Mutating a nanobody against a tRNA methyltransferase

The starting design was a 126-residue nanobody (VHH) directed at the tRNA (pseudouridine(54)-N(1))-methyltransferase of Candidatus Aenigmatarchaeota archaeon.

Target sequence: MRRFVVFSAKGRTRGDFKDLMKAGRLDIIAHSVIASLFLSHGIRKNVELHVILNGPPDPPKHIIFCYDEKIPISKKDVGELLRATLWKYKKGKLVRAFPGVFIEKKSFEEVLEELSSYPIYLLDRKGKNFEEVKIGENPVFVLGDHEGLPKKQYKFAKKICRERVSVGPFDYFTSQCIVVVNNFLDRKNIW

Starting nanobody: QVQLVESGGGSVQAGGSLRLSCAASGNISSVKQYGWFRQAPGKEREGVAALFAKFDVTYYADSVKGRFTVSLDNAKNTVYLQMNSLKPEDTALYYCAAALDFSAKPPGPVEDYDYWGQGTQVTVSA

Co-folded model of the target and the binder:
């Protein structure tokens, strides 16, 4: 099982928006769903995408996207699904908003603590070359959005991670990093 | 080019029930959200309920929550409003509406909706 944890510092935590770009850049989250789960003719069965939205009005929100045979998603509908999932939130509950889509109120730190039995890798341009790191089983990859991880979240992730890893020499989009990680793991037969 | 035709209105005593229907036709694949609105004599049109066309997400005005249920039958392209425990205050002309984009504040405002039916009268007697 591959896990991606994406933190969105400004991502809106209620579905009361029309434009993803104006909702704290939820377009980046939509692209991350596509990059993590989608292939040209299917959905990856071995991937979980964990999104933490920390923007107004009710942070944090933890959303999980994973495979389900009945998942109501196409590449064109990811933004609509994200909005609909935010409207399904219920205080004090882990809600199965749709097949393969879950929402709850949980912080970035709490999510990483729950995943700490697995090897956690923090994506960082200044980290070790990804090809030089032996990736453990059931890996967890931690990313920020276009602004990166804020200082507090970065410090926490660095403390709990097994290794900081680099996917290349540039500041790539979040979705590009996910594609590179997925492709590398596919070529190495790491499921 | 979406057409909406409401039906199921009528007169009922307080505590009774009615089910409104809204048959949608035309380019309905472009519809993102359906809404039910009502207009009582001397008042402005107000949102009552809304529903996403693709996903099972519903909204209700506080005045009808727990009494009214909105639903969509995709096979018949028909939106329903089940109205239970009706009160004289529910007396109004009820409109079905369709939006090509999501409302930021469902069920309203009226400006977020692109297509409207002609309305069906609901009268609740004491």
């Amino acid at each position: 099982m591959r896990r991606f944890v994406v933190f969105s510092a400004k991502g809106r935590t209620r579905g009361d928006f029309k434009d993803l770009m104006k909702a704290g850049r939820l377009d980046i989250i939509a692209h991350s769903v596509i990059a993590s789960l989608f292939l040209s003719h299917g959905i990856r069965k071995n991937v979980e995408l964990h999104v933490i939205l920390n923007g107004p009005p009710d942070p944090p929100k933890h959303i999980i996207f994973c495979y389900d045979e009945k998942i109501p998603i196409s590449k064109k509908d990811v933004g609509e699904l994200l909005r609909a999932t935010l409207w399904k939130y219920k205080k004090g509950k882990l809600v199965r908003a749709f097949p393969g889509v879950f929402i709850e109120k949980k912080s970035f730190e709490e999510v990483l603590e729950e995943l700490s039995s697995y090897p956690i890798y923090l994506l960082d341009r200044k980290g070790k070359n990804f090809e030089e790191v032996k990736i453990g089983e059931n890996p967890v990859f931690v990313l920020g959005d276009h602004e990166g991880l804020p200082k507090k979240q970065y410090k926490f992730a660095k403390k709990i991670c097994r290794e900081r890893v680099s996917v290349g020499p540039f500041d790539y989009f979040t979705s590009q990093c996910i594609v590179v990680v997925n492709n590398f793991l596919d070529r190495k037969n790491i499921w | 080019q979406v057409q909406l035709v409401e039906s199921g209105g009528g007169s009922v005593q307080a505590g009774g029930s009615l089910r409104l229907s809204c048959a949608a036709s035309g380019n309905i694949s472009s519809v993102k959200q359906y809404g039910w609105f009502r207009q009582a004599p001397g008042k402005e049109r107000e949102g009552v309920a809304a529903l996403f066309a693709k996903f099972d997400v519903t909204y209700y005005a506080d005045s009808v929550k727990g009494r009214f249920t909105v639903s969509l039958d995709n096979a018949k392209n028909t939106v329903y409003l089940q109205m239970n425990s009706l009160k004289p205050e529910d007396t109004a002309l009820y409109y079905c509406a369709a939006a090509l984009d999501f409302s930021a504040k469902p069920p309203g405002p009226v400006e977020d909706y692109d297509y409207w039916g002609q309305g069906t009268q609901v009268t609740v007697s004491a």

All structures and effects on binding described here were computed, not measured. Residues are numbered sequentially along each chain, without an antibody numbering scheme.

The nanobody sat mainly on a helical stretch of the target, with CDR2 supplying much of the nonpolar contact. Its F55 lay among target P72, E80, L81, A84 and F98, while its F52, V57 and Y59, joined by P106 of CDR3, gathered around target W87. Binder F102 rested against target E80 and R83, and binder D56 made a backbone hydrogen bond with target K88. Salt bridges linked binder K32, K54 and D112 to target E80, D77 and K18, respectively. This design was the first running best, and each mutant was built on the running best of the moment.

1. D112W replaced the CDR3 aspartate that formed a salt bridge with target K18. Following this mutation, the complex was predicted to be less stable, and D112 stayed. The mutant could not be placed reliably on the target, so its contacts were unknown. Losing the charge pair may have mattered, as may the difficulty of fitting a bulky indole into the loop.

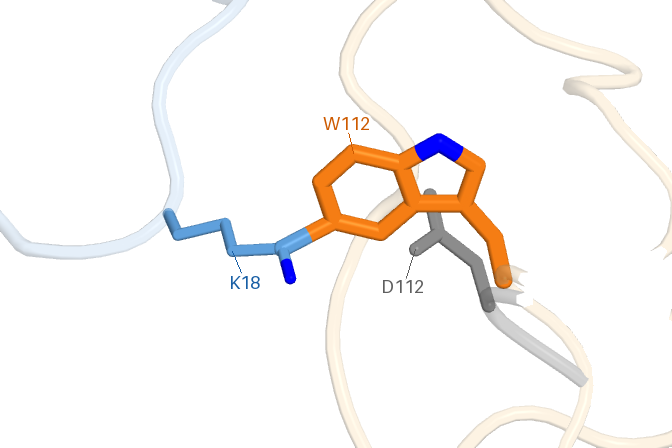
Close-up of D112W with target K18, showing the old side chain in gray, the new one in orange and the target in blue. In every panel, a dashed line is a polar contact in that particular model; the text goes by what most predictions agree on, which may be fewer bonds.

2. S103F put a large aromatic ring in place of a CDR3 serine that only grazed target K18. Modeling suggested that the binder lost affinity for the target, and the mutation was dropped. No dependable arrangement of the complex emerged. One possible reading is that a rigid ring was hard to accommodate at this point in the loop.

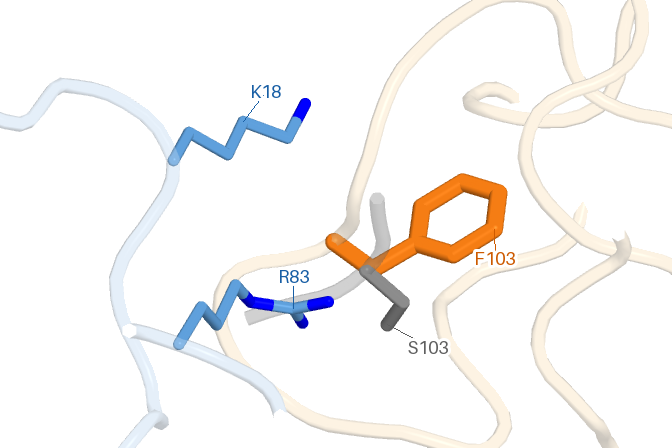
Binder mutation S103F, with target K18 and R83.

3. F102Y added a hydroxyl to the CDR3 ring that lay against target E80 and R83. The modeled complex suggested that binding was essentially unchanged from the running best, so F102 remained. The tyrosine preserved that packing and added a hydrogen bond to target E80. Such a bond often earns little, because both partners must give up water to form it, which may have been the case here.

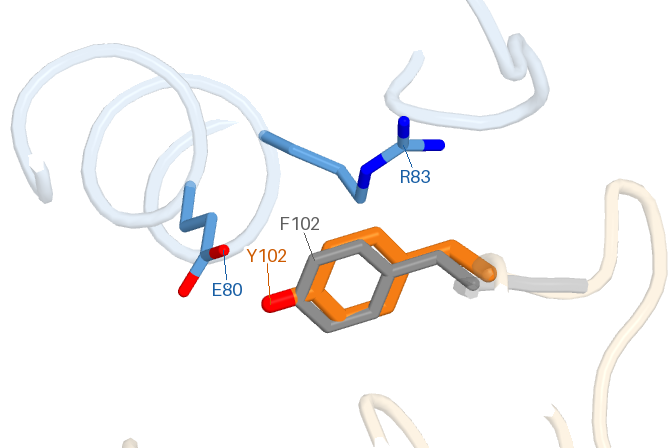
Binder mutation F102Y, with target E80 and R83.

4. K54F exchanged the CDR2 lysine that leaned on target D77, and formed a salt bridge with it, for phenylalanine. The mutant behaved in the prediction as a compromised binder and was set aside. Its position on the target was too uncertain to interpret. A nonpolar ring offers a carboxylate no compensating charge, so the missing salt bridge was a plausible cause.

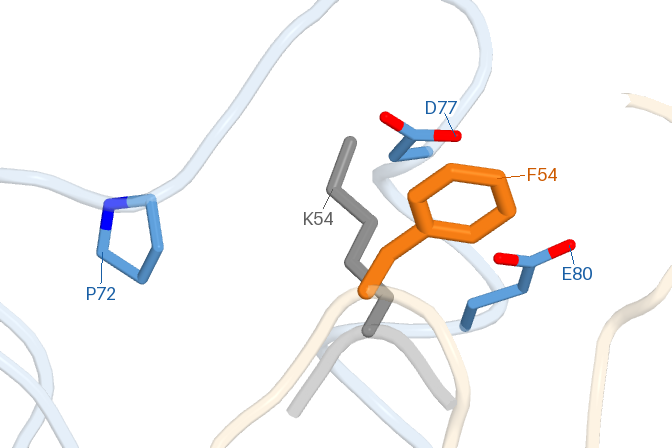
Binder mutation K54F, with target P72, D77 and E80.

5. A104I enlarged a CDR3 alanine that made only glancing contact with target D16, F17, K18 and W87. Its computed effect on binding was favorable, and the mutant became the running best. The isoleucine packed against D16 and K18 in a target loop. The larger, branched side chain probably filled space that a methyl group could not, and even charged residues have carbon atoms that offer a surface for packing.

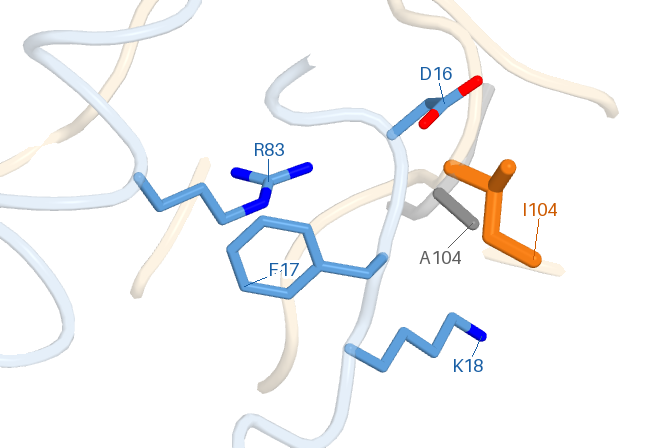
Binder mutation A104I, with target D16, F17, K18 and R83.

6. K54N placed a short, neutral amide at the CDR2 position where lysine paired with target D77. On this prediction, the mutation would make binding weaker, and K54 was kept. The model again gave no trustworthy placement. Since a polar replacement and an aromatic one both fared poorly, the position seemed to need the positive charge of lysine, its reach, or both.

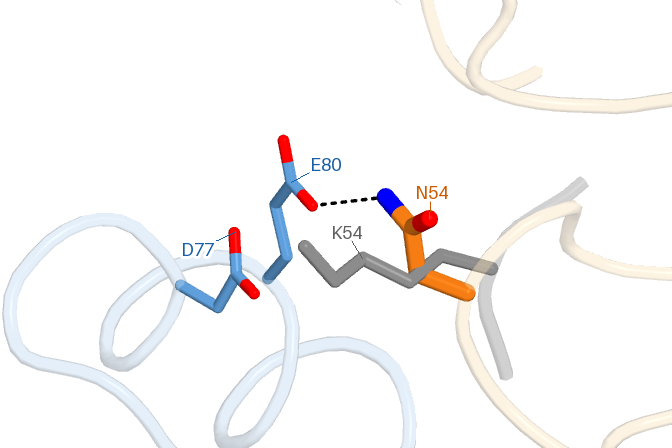
Binder mutation K54N, with target D77 and E80.

7. Y59F removed the hydroxyl from the CDR2 tyrosine that rested on target W87. Following this mutation, the modeled complex was far more stable, and A104I+Y59F became the running best. The phenylalanine still lay against W87, while binder V57 regained contact with that tryptophan and binder P106 drew away from it. The tyrosine's hydrogen bond to W87, seen in the starting design, had already been absent before this mutation, so the hydroxyl may have been a polar burden in a nonpolar patch. The contacts alone did not explain so large a gain.

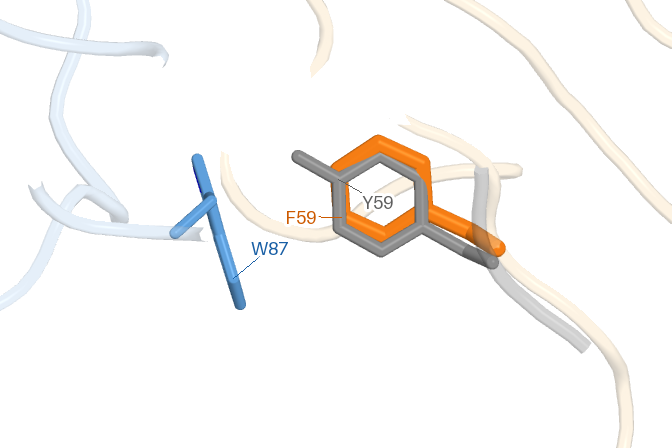
Binder mutation Y59F, with target W87.

8. S103L introduced an aliphatic side chain at the CDR3 serine, which in this model made a backbone hydrogen bond with target R83. Modeling suggested that the binder retained about the same affinity, and the serine stayed. The leucine found no lasting contact with the target, although binder D101 now touched target K18 and binder P106 returned to target W87. These gains may have offset the lost hydrogen bond. Leucine appeared easier to accommodate than phenylalanine, though the two were tried in different backgrounds.

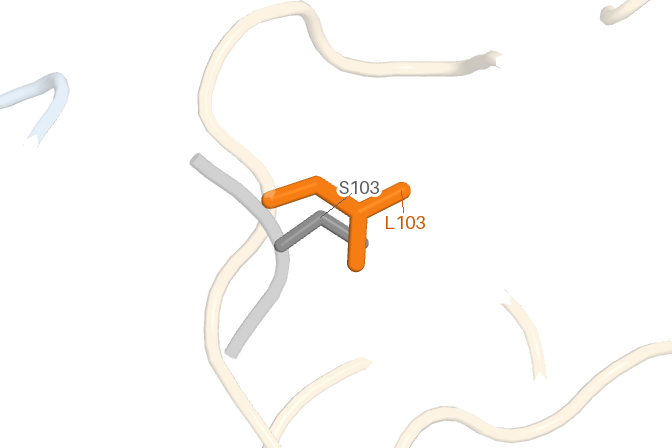
Binder mutation S103L, with no target residue near enough to be drawn.

9. D101S removed a negative charge from CDR3, at a residue that only brushed target K18. The modeled complex suggested no real change in binding against the running best, and the mutation was not carried forward. The serine had no consistent partner on the target, but binder D112 recovered its salt bridge with K18, which had lapsed since the starting design. D101 therefore seemed to contribute little, or else D112 compensated for it.

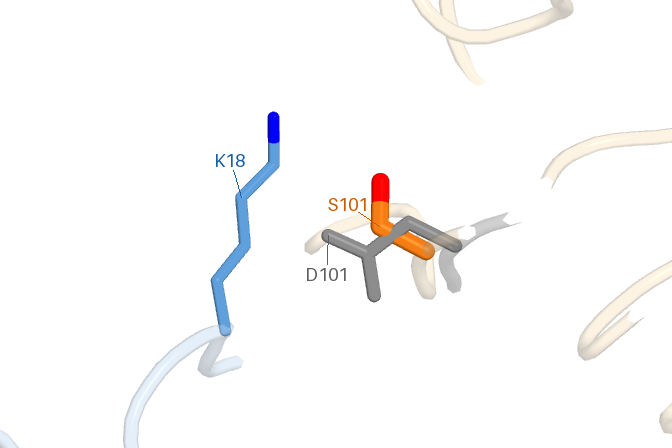
Binder mutation D101S, with target K18.

10. F102N swapped the CDR3 ring that covered target E80 and R83 for a small polar side chain. The mutant was predicted to behave as a poorer binder, so F102 was retained. The asparagine touched R83 and made a backbone hydrogen bond with it, but no longer packed against E80. Elsewhere, binder K32 lost its salt bridge to E80, and binder F52 and F55 lost contact with target W87 and P72, respectively. New contacts from binder V57, T58 and F59 to target F98, K88 and A84 did not make up the difference. Since tyrosine had been tolerated, an aromatic ring here probably helped to seat the whole interface.

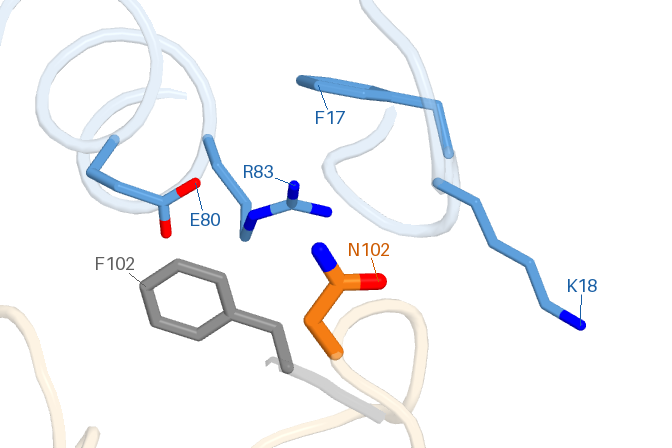
Binder mutation F102N, with target F17, K18, E80 and R83.

11. P106Y replaced a CDR3 proline that by now scarcely reached target W87. The predicted effect on binding was favorable, and A104I+Y59F+P106Y became the running best. The tyrosine packed against W87, joining the CDR2 residues already around it. Its broad ring likely covered more of the indole than proline could, although freeing the backbone from proline's constraint might also have helped.

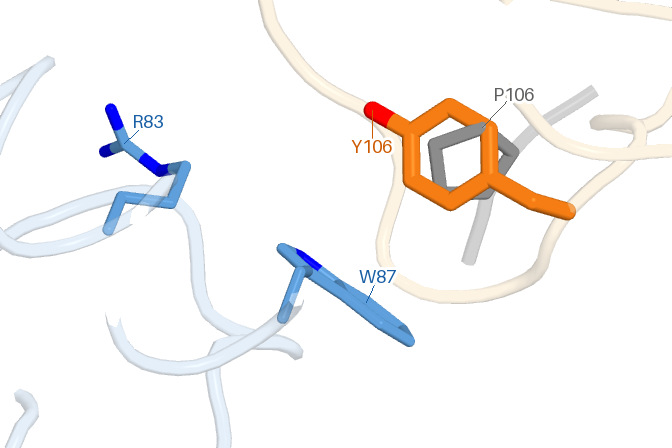
Binder mutation P106Y, with target R83 and W87.

12. K32E reversed the charge of the CDR1 lysine that formed a salt bridge with target E80. On this prediction, the mutation would make binding much weaker, and it was discarded. The mutant had no convincing placement from which to read contacts. The simplest inference is electrostatic: an attraction was removed, and a carboxylate was set where it would repel E80.

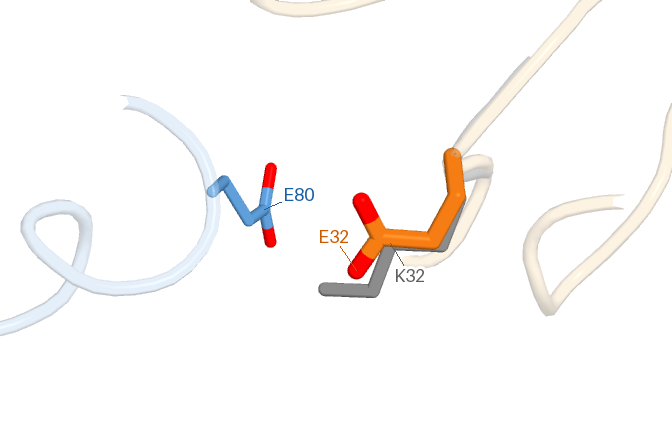
Binder mutation K32E, overlaid on the earlier design's pose, with target E80.

13. F55Y added a hydroxyl to the CDR2 ring nestled among target P72, E80, L81, A84 and F98. Following this mutation, the computed complex was less stable, and F55 stayed. The tyrosine kept all those neighbors and formed hydrogen bonds to the backbone of target P72 and D77, while binder V57 picked up contact with target K88. The contacts thus did not account for the decline. Burying a hydroxyl in this largely nonpolar site may have cost more than the new bonds repaid.

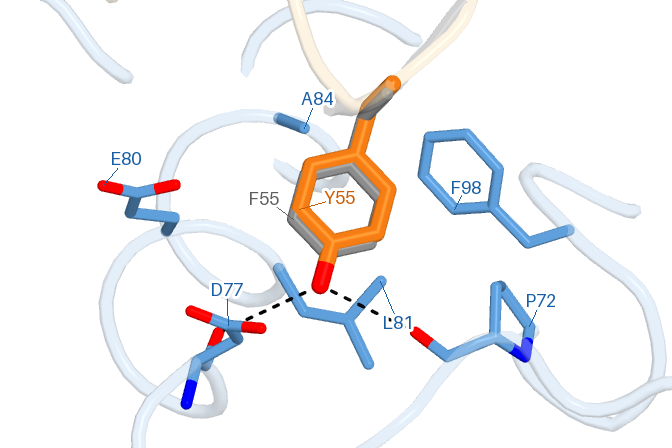
Binder mutation F55Y, with target P72, D77, E80, L81, A84 and F98.

14. S103Y placed a phenol ring at the CDR3 serine, which in the running best lightly touched target F17 and K18. Modeling suggested that the binder lost a great deal of affinity, and the mutation was rejected. The tyrosine lay against K18, but the neighboring binder residue I104 lost its own contact with that lysine. The ring may have displaced more useful packing. Taken with S103F and S103L, this suggested that the position tolerated a flexible aliphatic chain but not an aromatic ring.

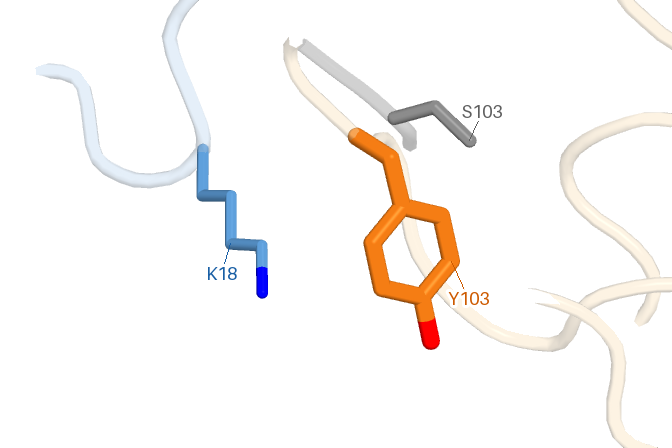
Binder mutation S103Y, with target K18.

15. I104L moved the branch point of the CDR3 side chain that now packed against target D16, F17 and K18. The modeled complex suggested that binding was about the same as for the running best, so I104 was kept. The leucine held on to F17 and K18 but not D16, and binder V57 gained contact with target K88. Nonpolar bulk seemed to matter more here than exact shape.

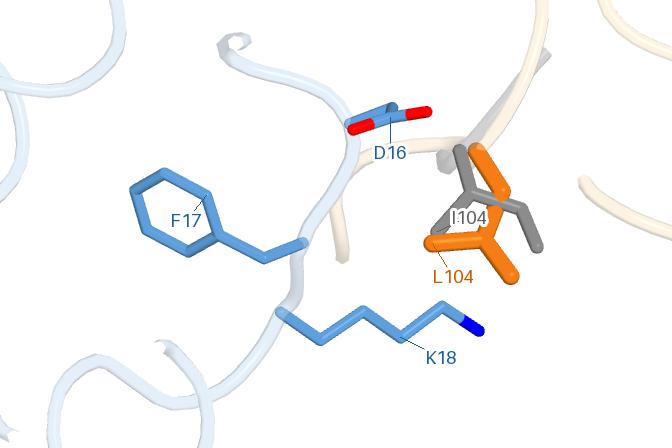
Binder mutation I104L, with target D16, F17 and K18.

The best design overall was Y59F+A104I+P106Y. It was predicted to bind far better than the starting nanobody, and its interface was modeled with confidence.

Final nanobody: QVQLVESGGGSVQAGGSLRLSCAASGNISSVKQYGWFRQAPGKEREGVAALFAKFDVTFYADSVKGRFTVSLDNAKNTVYLQMNSLKPEDTALYYCAAALDFSIKYPGPVEDYDYWGQGTQVTVSA

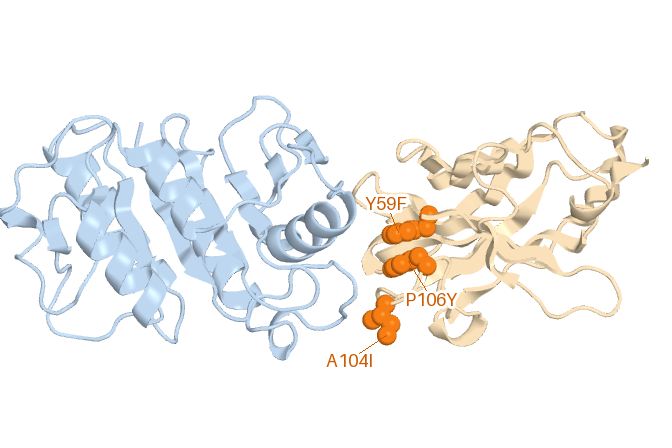
The whole final complex, with the target in pale blue, the binder in pale orange and the side chains of Y59F+A104I+P106Y as orange spheres.

For this target, the predictions favored a binder that surrounded target W87 with nonpolar and aromatic side chains: F52, V57, phenylalanine over tyrosine at 59, and tyrosine over proline at 106. They also favored phenylalanine at binder position 55, an aromatic ring at 102 across target E80 and R83, and isoleucine or leucine at 104 against the target loop from D16 to K18. Binder lysines at 32 and 54 suited the acidic target residues E80 and D77. Binder F52, D56 and V57 were never mutated, so their importance was inferred from contacts alone.

The predictions disfavored reversing or removing those positive charges, placing an aromatic ring at binder position 103 or tryptophan at 112, and shrinking 102 to asparagine. Hydroxyls added at 55 and 102 made new hydrogen bonds without improving predicted binding. The designs that fared best extended their nonpolar packing while keeping the lysine salt bridges in place.